# Sequence changes in a three-helix minibinder against a CdiI immunity protein domain

The target is a CdiI immunity protein domain-containing protein from Actinomycetes.

Target sequence: MDMEKLQYLAQAYFHQDYDLETEEPIQILMEFRDGEPPEAVEELRGAMERVLSSDLREEELAALWLDRAGACYDPRQDGMEMSFWFRRMLDTLL

Starting minibinder sequence: SRVQSLRDTAERFFERHMKALRLVMELVREAGMDEALADAERAEAYFEREAARILDEIDNAKSDEEKLRLIDELHDLIDELDAYAVGLRAKLQ

Read every binding effect below as a prediction, because the structures and the outcomes alike were computed, not measured.

Mutant 1. The starting minibinder was the first working design, the version each new mutant was built on and compared with until another replaced it. The first swap was R12H, on the binder's first helix. R12 packed against E36 and P37 of the target and formed a salt bridge with E36. The swap is predicted to be strongly deleterious, so the working design stayed as it was. In the model, H12 made only slight contact with the target's Y8 and E36, and the salt bridge was gone. Histidine is shorter than arginine and mostly uncharged at neutral pH, so the likely reason is the loss of a long, positive side chain beside an acidic residue.

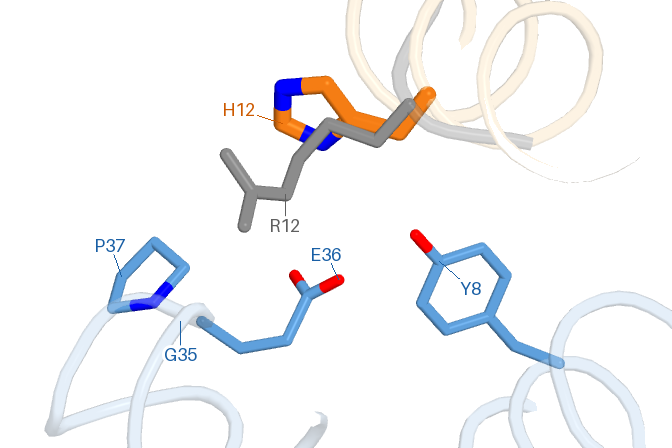
Close-up of R12H, with the old side chain in gray, the new one in orange and target residues Y8, G35, E36 and P37 in blue. Here and below, any dashes link polar atoms that lie close in one sampled model; the text goes by what most predictions agree on, which may be fewer bonds.

Mutant 2. Further along the same helix, L23P replaced a leucine that packed on the target's L20 and E21. This mutant comes out far behind in the prediction, and L23 was kept. The model did not settle on a reliable placement for P23, so its contacts cannot be read. Proline is well known for disrupting helices, and it also has a smaller nonpolar side chain than leucine; either could plausibly account for the result.

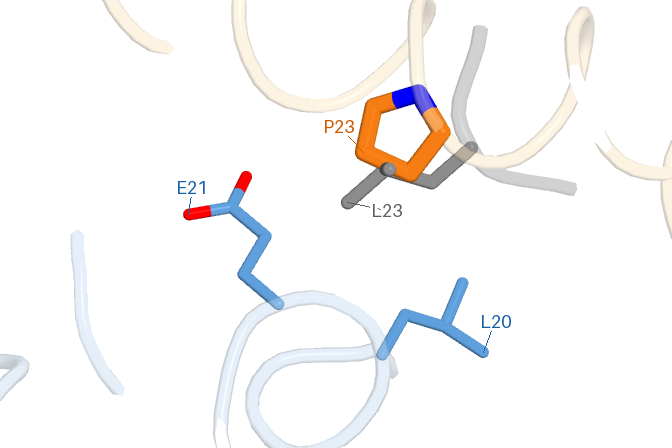
Close-up of L23P, with target residues L20 and E21.

Mutant 3. F13Y added a hydroxyl group to an aromatic ring on the first helix. F13 packed on Y8, Q11 and A12 of the target. The swap is predicted to be harmful, by a plain margin, and the working design kept F13. Y13 still packed on all three target residues and even gained a hydrogen bond to Q11. The contacts therefore do not explain the loss. They do show that an extra hydrogen bond in a model is no guarantee of a better predicted binder.

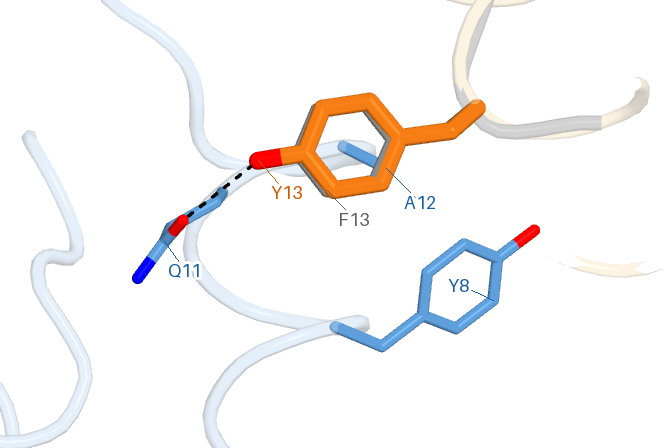
Close-up of F13Y, with target residues Y8, Q11 and A12.

Mutant 4. R89Y moved attention to the binder's third helix. There R89 formed salt bridges with the target's D17 and D19 and packed on L20. The prediction puts this mutant far behind, so R89 stayed. No trustworthy position emerged for Y89, which leaves its new contacts unknown. Tyrosine is normally neutral, so a likely factor is the loss of the positive charge that had faced two aspartates.

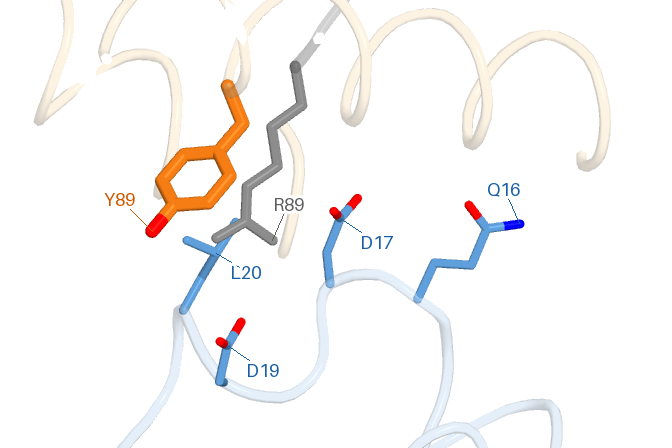
Close-up of R89Y, with target residues Q16, D17, D19 and L20.

Mutant 5. R89W tested a larger aromatic residue in the same place, again replacing the arginine that paired with D17 and D19 and packed on L20. It too is predicted to be strongly deleterious, and the working design was unchanged. W89 also lacked a dependable modeled position. Tryptophan offers more nonpolar surface than tyrosine but, like it, carries no positive charge, so the same inference fits both mutants.

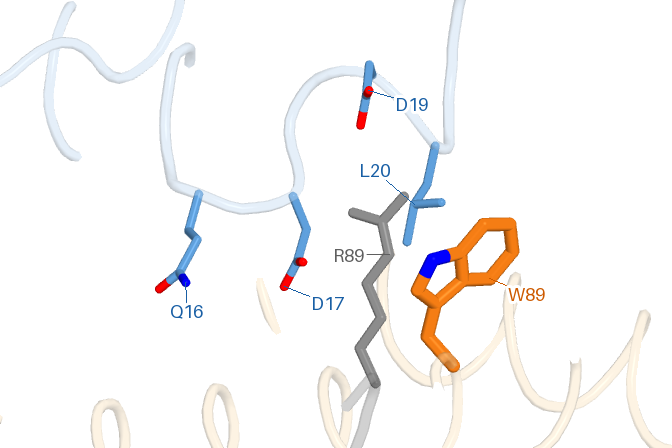
Close-up of R89W, with target residues Q16, D17, D19 and L20.

Mutant 6. A20V enlarged a small residue on the first helix that made only marginal contact with the target's H15 and D17. The swap is predicted to be deleterious, and A20 was retained. V20 did pack on H15 and D17, and the binder's R2 gained a salt bridge with the target's E4. At the same time, the binder's L23 lost its packing on L20. One possible reading is that the bulkier side chain cost more at L23 than it gained locally, though the model does not prove it.

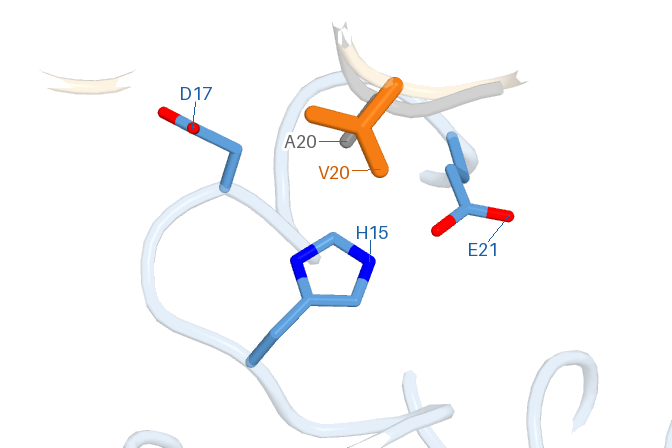
Close-up of A20V, with target residues H15, D17 and E21.

Mutant 7. A85R placed a long, charged side chain on the third helix, where A85 had only just reached the target's D17. This mutant comes out ahead in the prediction, and A85R was carried forward into a new working design. R85 packed on D17 and formed a salt bridge with it. Elsewhere, the binder's R16 gained a hydrogen bond to the backbone of A12, and R89 now packed on D17 as well. The simplest inference is that a positive charge suits this spot because it lies beside an acidic target residue.

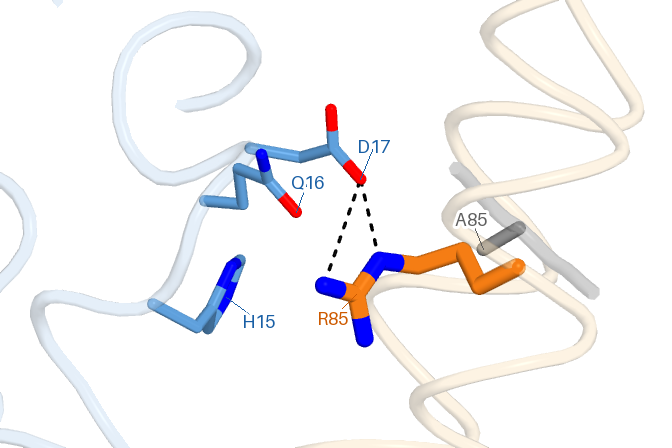
Close-up of A85R, with target residues H15, Q16 and D17.

Mutant 8. R16Q changed a central residue of the first helix. In the working design, R16 formed salt bridges with the target's E21 and E31, packed on A12 and Y13, and made a hydrogen bond to the backbone of A12. The swap is predicted to be harmful by a large margin, so R16 remained. Q16 of the binder kept the packing on A12 and Y13 but lost both salt bridges and the hydrogen bond. Glutamine is polar but uncharged, so it probably could not replace arginine's attraction to two glutamates.

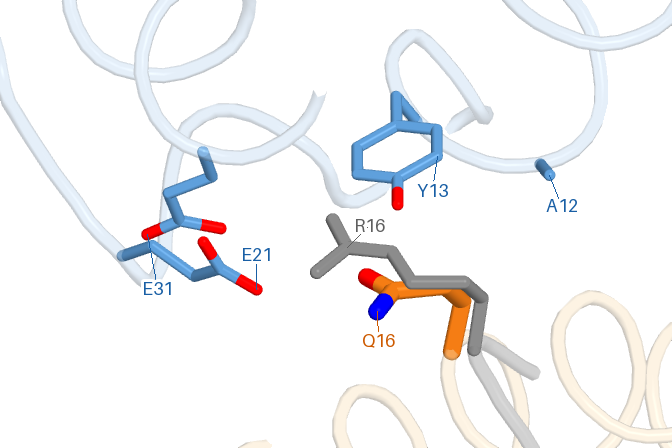
Close-up of R16Q, with target residues A12, Y13, E21 and E31.

Mutant 9. D39E lengthened an acidic side chain on the binder's second helix. D39 had no steady contact with the target. The swap is predicted to be neutral, and the working design kept D39. E39 had no steady contact either. With the charge preserved and the target out of reach, little change is what one would expect.

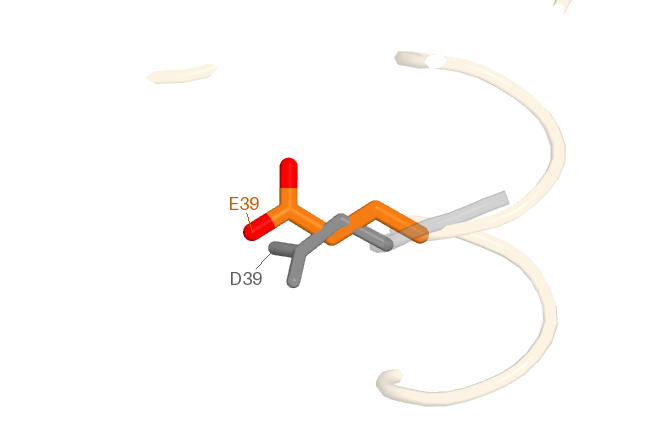
Close-up of D39E, where no target residue is close enough to be drawn.

Mutant 10. R2K exchanged one positive residue for another near the start of the first helix. In the working design, R2 formed a salt bridge with the target's E4. The prediction shows no meaningful difference between the two, and R2 was kept. K2 formed the same salt bridge. The result suggests that positive charge matters more here than the choice between arginine and lysine.

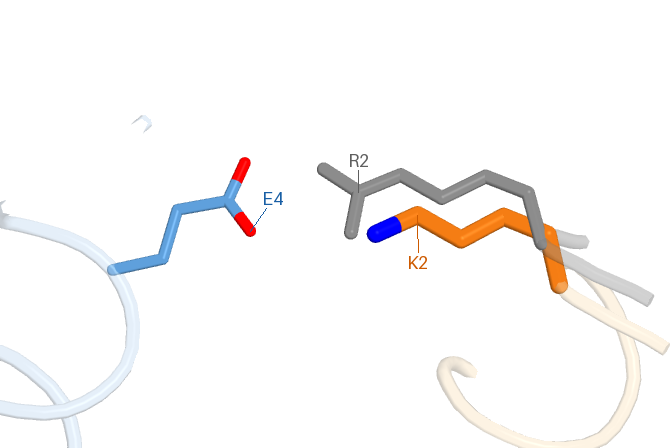
Close-up of R2K, with target residue E4.

Mutant 11. F13D put a small, negatively charged side chain where F13 packed on the target's Y8, Q11 and A12. It is predicted to be strongly deleterious, and F13 stayed in place. D13 packed only on Y8. The binder's H17 gained packing on A12, while R89 lost its packing on D17 and L20 and its salt bridge with D19. The likely local cause is the loss of a large aromatic surface, although the changes at R89 may also have contributed.

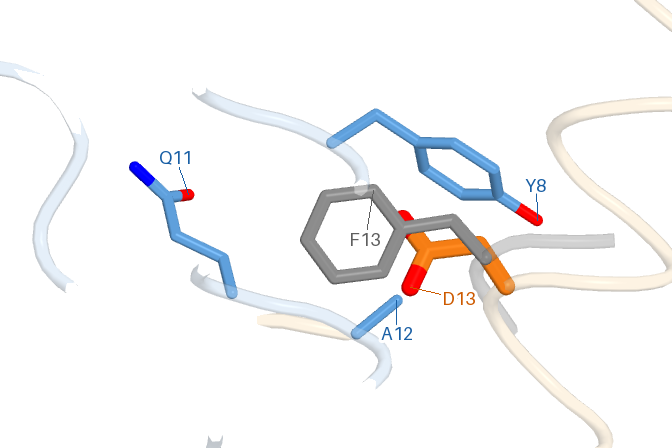
Close-up of F13D, with target residues Y8, Q11 and A12.

Mutant 12. V24I extended a nonpolar side chain on the first helix. V24 had made only slight contact with the target's D17 and L20. The swap is predicted to be beneficial, and the working design now carried V24I alongside A85R. I24 packed on L20. Contacts elsewhere shifted both ways: H17 packed on A12 and R85 gained a hydrogen bond to H15, while R16 lost its hydrogen bond to the backbone of A12, K19 lost its salt bridge with E21, and R85 no longer packed on D17. A plausible reason for the gain is the extra nonpolar surface against L20.

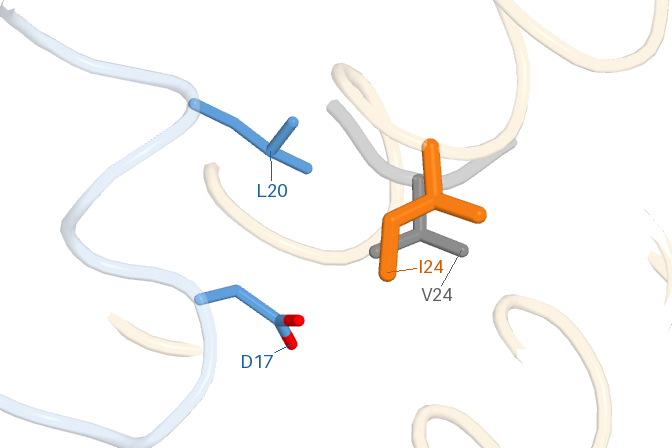
Close-up of V24I, with target residues D17 and L20.

Mutant 13. T9S removed a methyl group from a first-helix residue that packed on the target's Y8. This mutant comes out ahead in the prediction, so T9S joined A85R and V24I in the working design. S9 still packed on Y8. Away from the swap, H17 gained a hydrogen bond to the backbone of A12, and R85 gained one to Q16. These additions are consistent with the improvement, but the contacts at position 9 itself do not explain it.

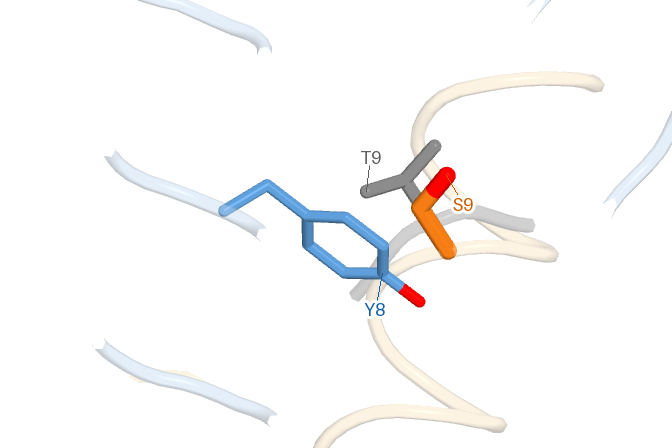
Close-up of T9S, with target residue Y8.

Mutant 14. D82V replaced an acidic residue on the third helix with a nonpolar one. The backbone of D82, not its side chain, made a hydrogen bond to the target's Q16. The swap is predicted to be harmful, and D82 was kept. V82 only grazed Q16, without the hydrogen bond. R16 gained packing on A12 and I24 on D17, but S9 lost its packing on Y8, and H17 lost both its packing on A12 and its hydrogen bond to that residue's backbone. The lost contacts fit the poorer prediction, though they do not show which one mattered most.

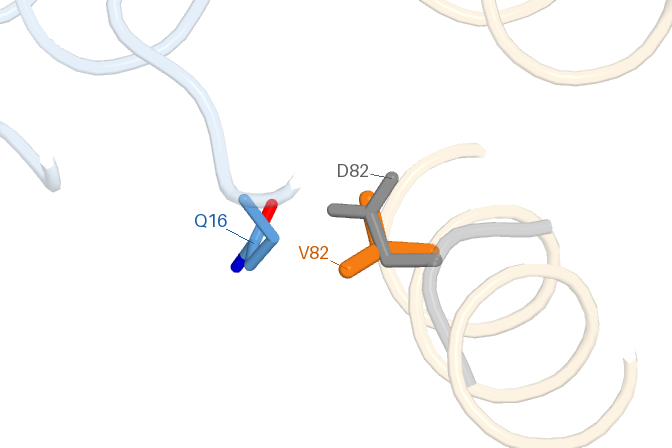
Close-up of D82V, with target residue Q16.

Mutant 15. I24K exchanged the isoleucine that packed on the target's L20 for a long, positively charged residue. It is predicted to be far behind the working design, which kept I24. K24 still packed on L20 and formed a new salt bridge with D17. D82 gained a hydrogen bond to Q16, and R85 gained packing on it. In exchange, H17 lost its hydrogen bond to the backbone of A12, R85 lost its hydrogen bond to Q16, and R89 lost its packing on L20. One inference is that a nonpolar side chain suits the surface by L20 better than a charged one, even with an aspartate nearby.

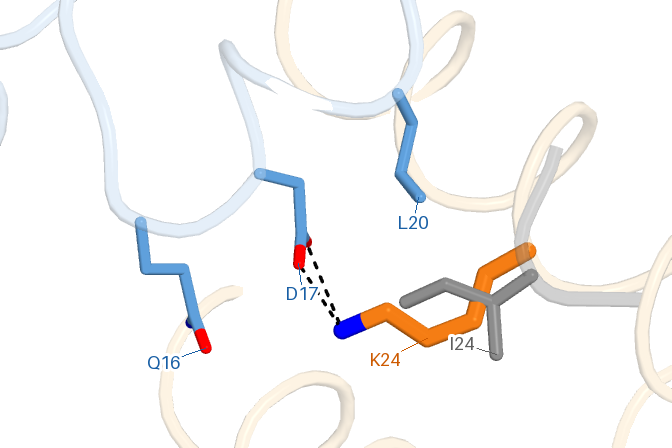
Close-up of I24K, with target residues Q16, D17 and L20.

Mutant 16. F13Y, already tried in mutant 3, was built again on a working design that now held A85R, V24I and T9S. F13 still packed on the target's Y8, Q11 and A12. This time the swap is predicted to be neutral, and F13 was retained. Y13 packed on the same three residues, without the hydrogen bond to Q11 seen earlier. Across both tests the hydroxyl brought no predicted advantage; why its cost faded in the newer background is not clear from the contacts.

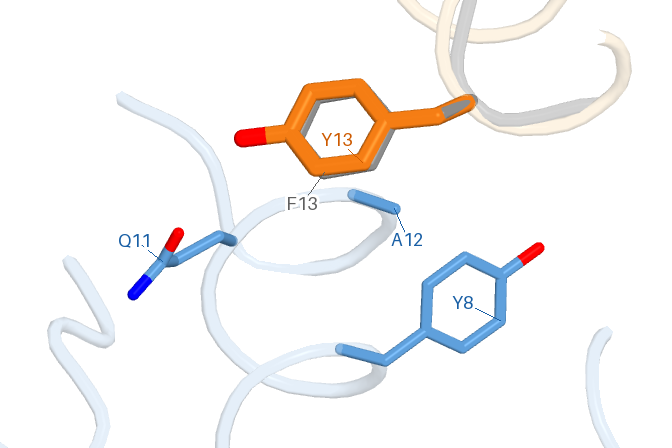
Close-up of F13Y in the later working design, with target residues Y8, Q11 and A12.

The best design overall was the one reached at mutant 13, carrying T9S, V24I and A85R. It is predicted to be far better than the starting minibinder.

Final minibinder sequence: SRVQSLRDSAERFFERHMKALRLIMELVREAGMDEALADAERAEAYFEREAARILDEIDNAKSDEEKLRLIDELHDLIDELDAYRVGLRAKLQ

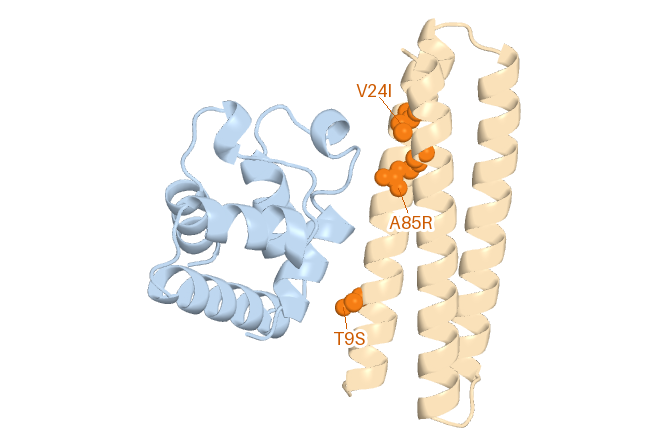
The whole final complex, with the target in pale blue, the binder in pale orange and the side chains that differ from the start shown as orange spheres.

What this target wants from a binder, according to these predictions, is a first helix that combines nonpolar and positive side chains, supported by positive residues on the third helix.

The nonpolar contacts center on two places. Near the target's Y8, Q11 and A12, position 13 favors a large aromatic residue: phenylalanine is the safe choice, tyrosine ranged from harmful to neutral, and aspartate fared far worse. Around L20, position 24 favors isoleucine over valine, and lysine was strongly disfavored. L23 also packs there, and proline at that position was predicted to be very damaging. L27 touches L20 too, but it was never varied.

The positive residues face an acidic target surface. R16 pairs with E21 and E31, R12 with E36, and R89 with D17 and D19; every uncharged or mostly uncharged replacement tested at these positions was strongly disfavored. Arginine at position 85, beside D17, was predicted to help. At position 2, arginine and lysine served equally well opposite E4. K19 and H17 also contact the target, but their own side chains were not tested.

Smaller details deserve more caution. Serine was favored over threonine at position 9, for reasons the contacts leave open. Alanine was favored over valine at position 20, and aspartate over valine at position 82. Position 39, away from the target, tolerated a change that kept its charge.

The predictions therefore favor keeping the arginines opposite the acidic residues, keeping nonpolar side chains against L20 and an aromatic one by Y8, and avoiding proline within the contacting helix. They also advise against judging a swap by its new contacts alone: A20V, I24K and the first F13Y each gained some, yet all three were predicted to be worse.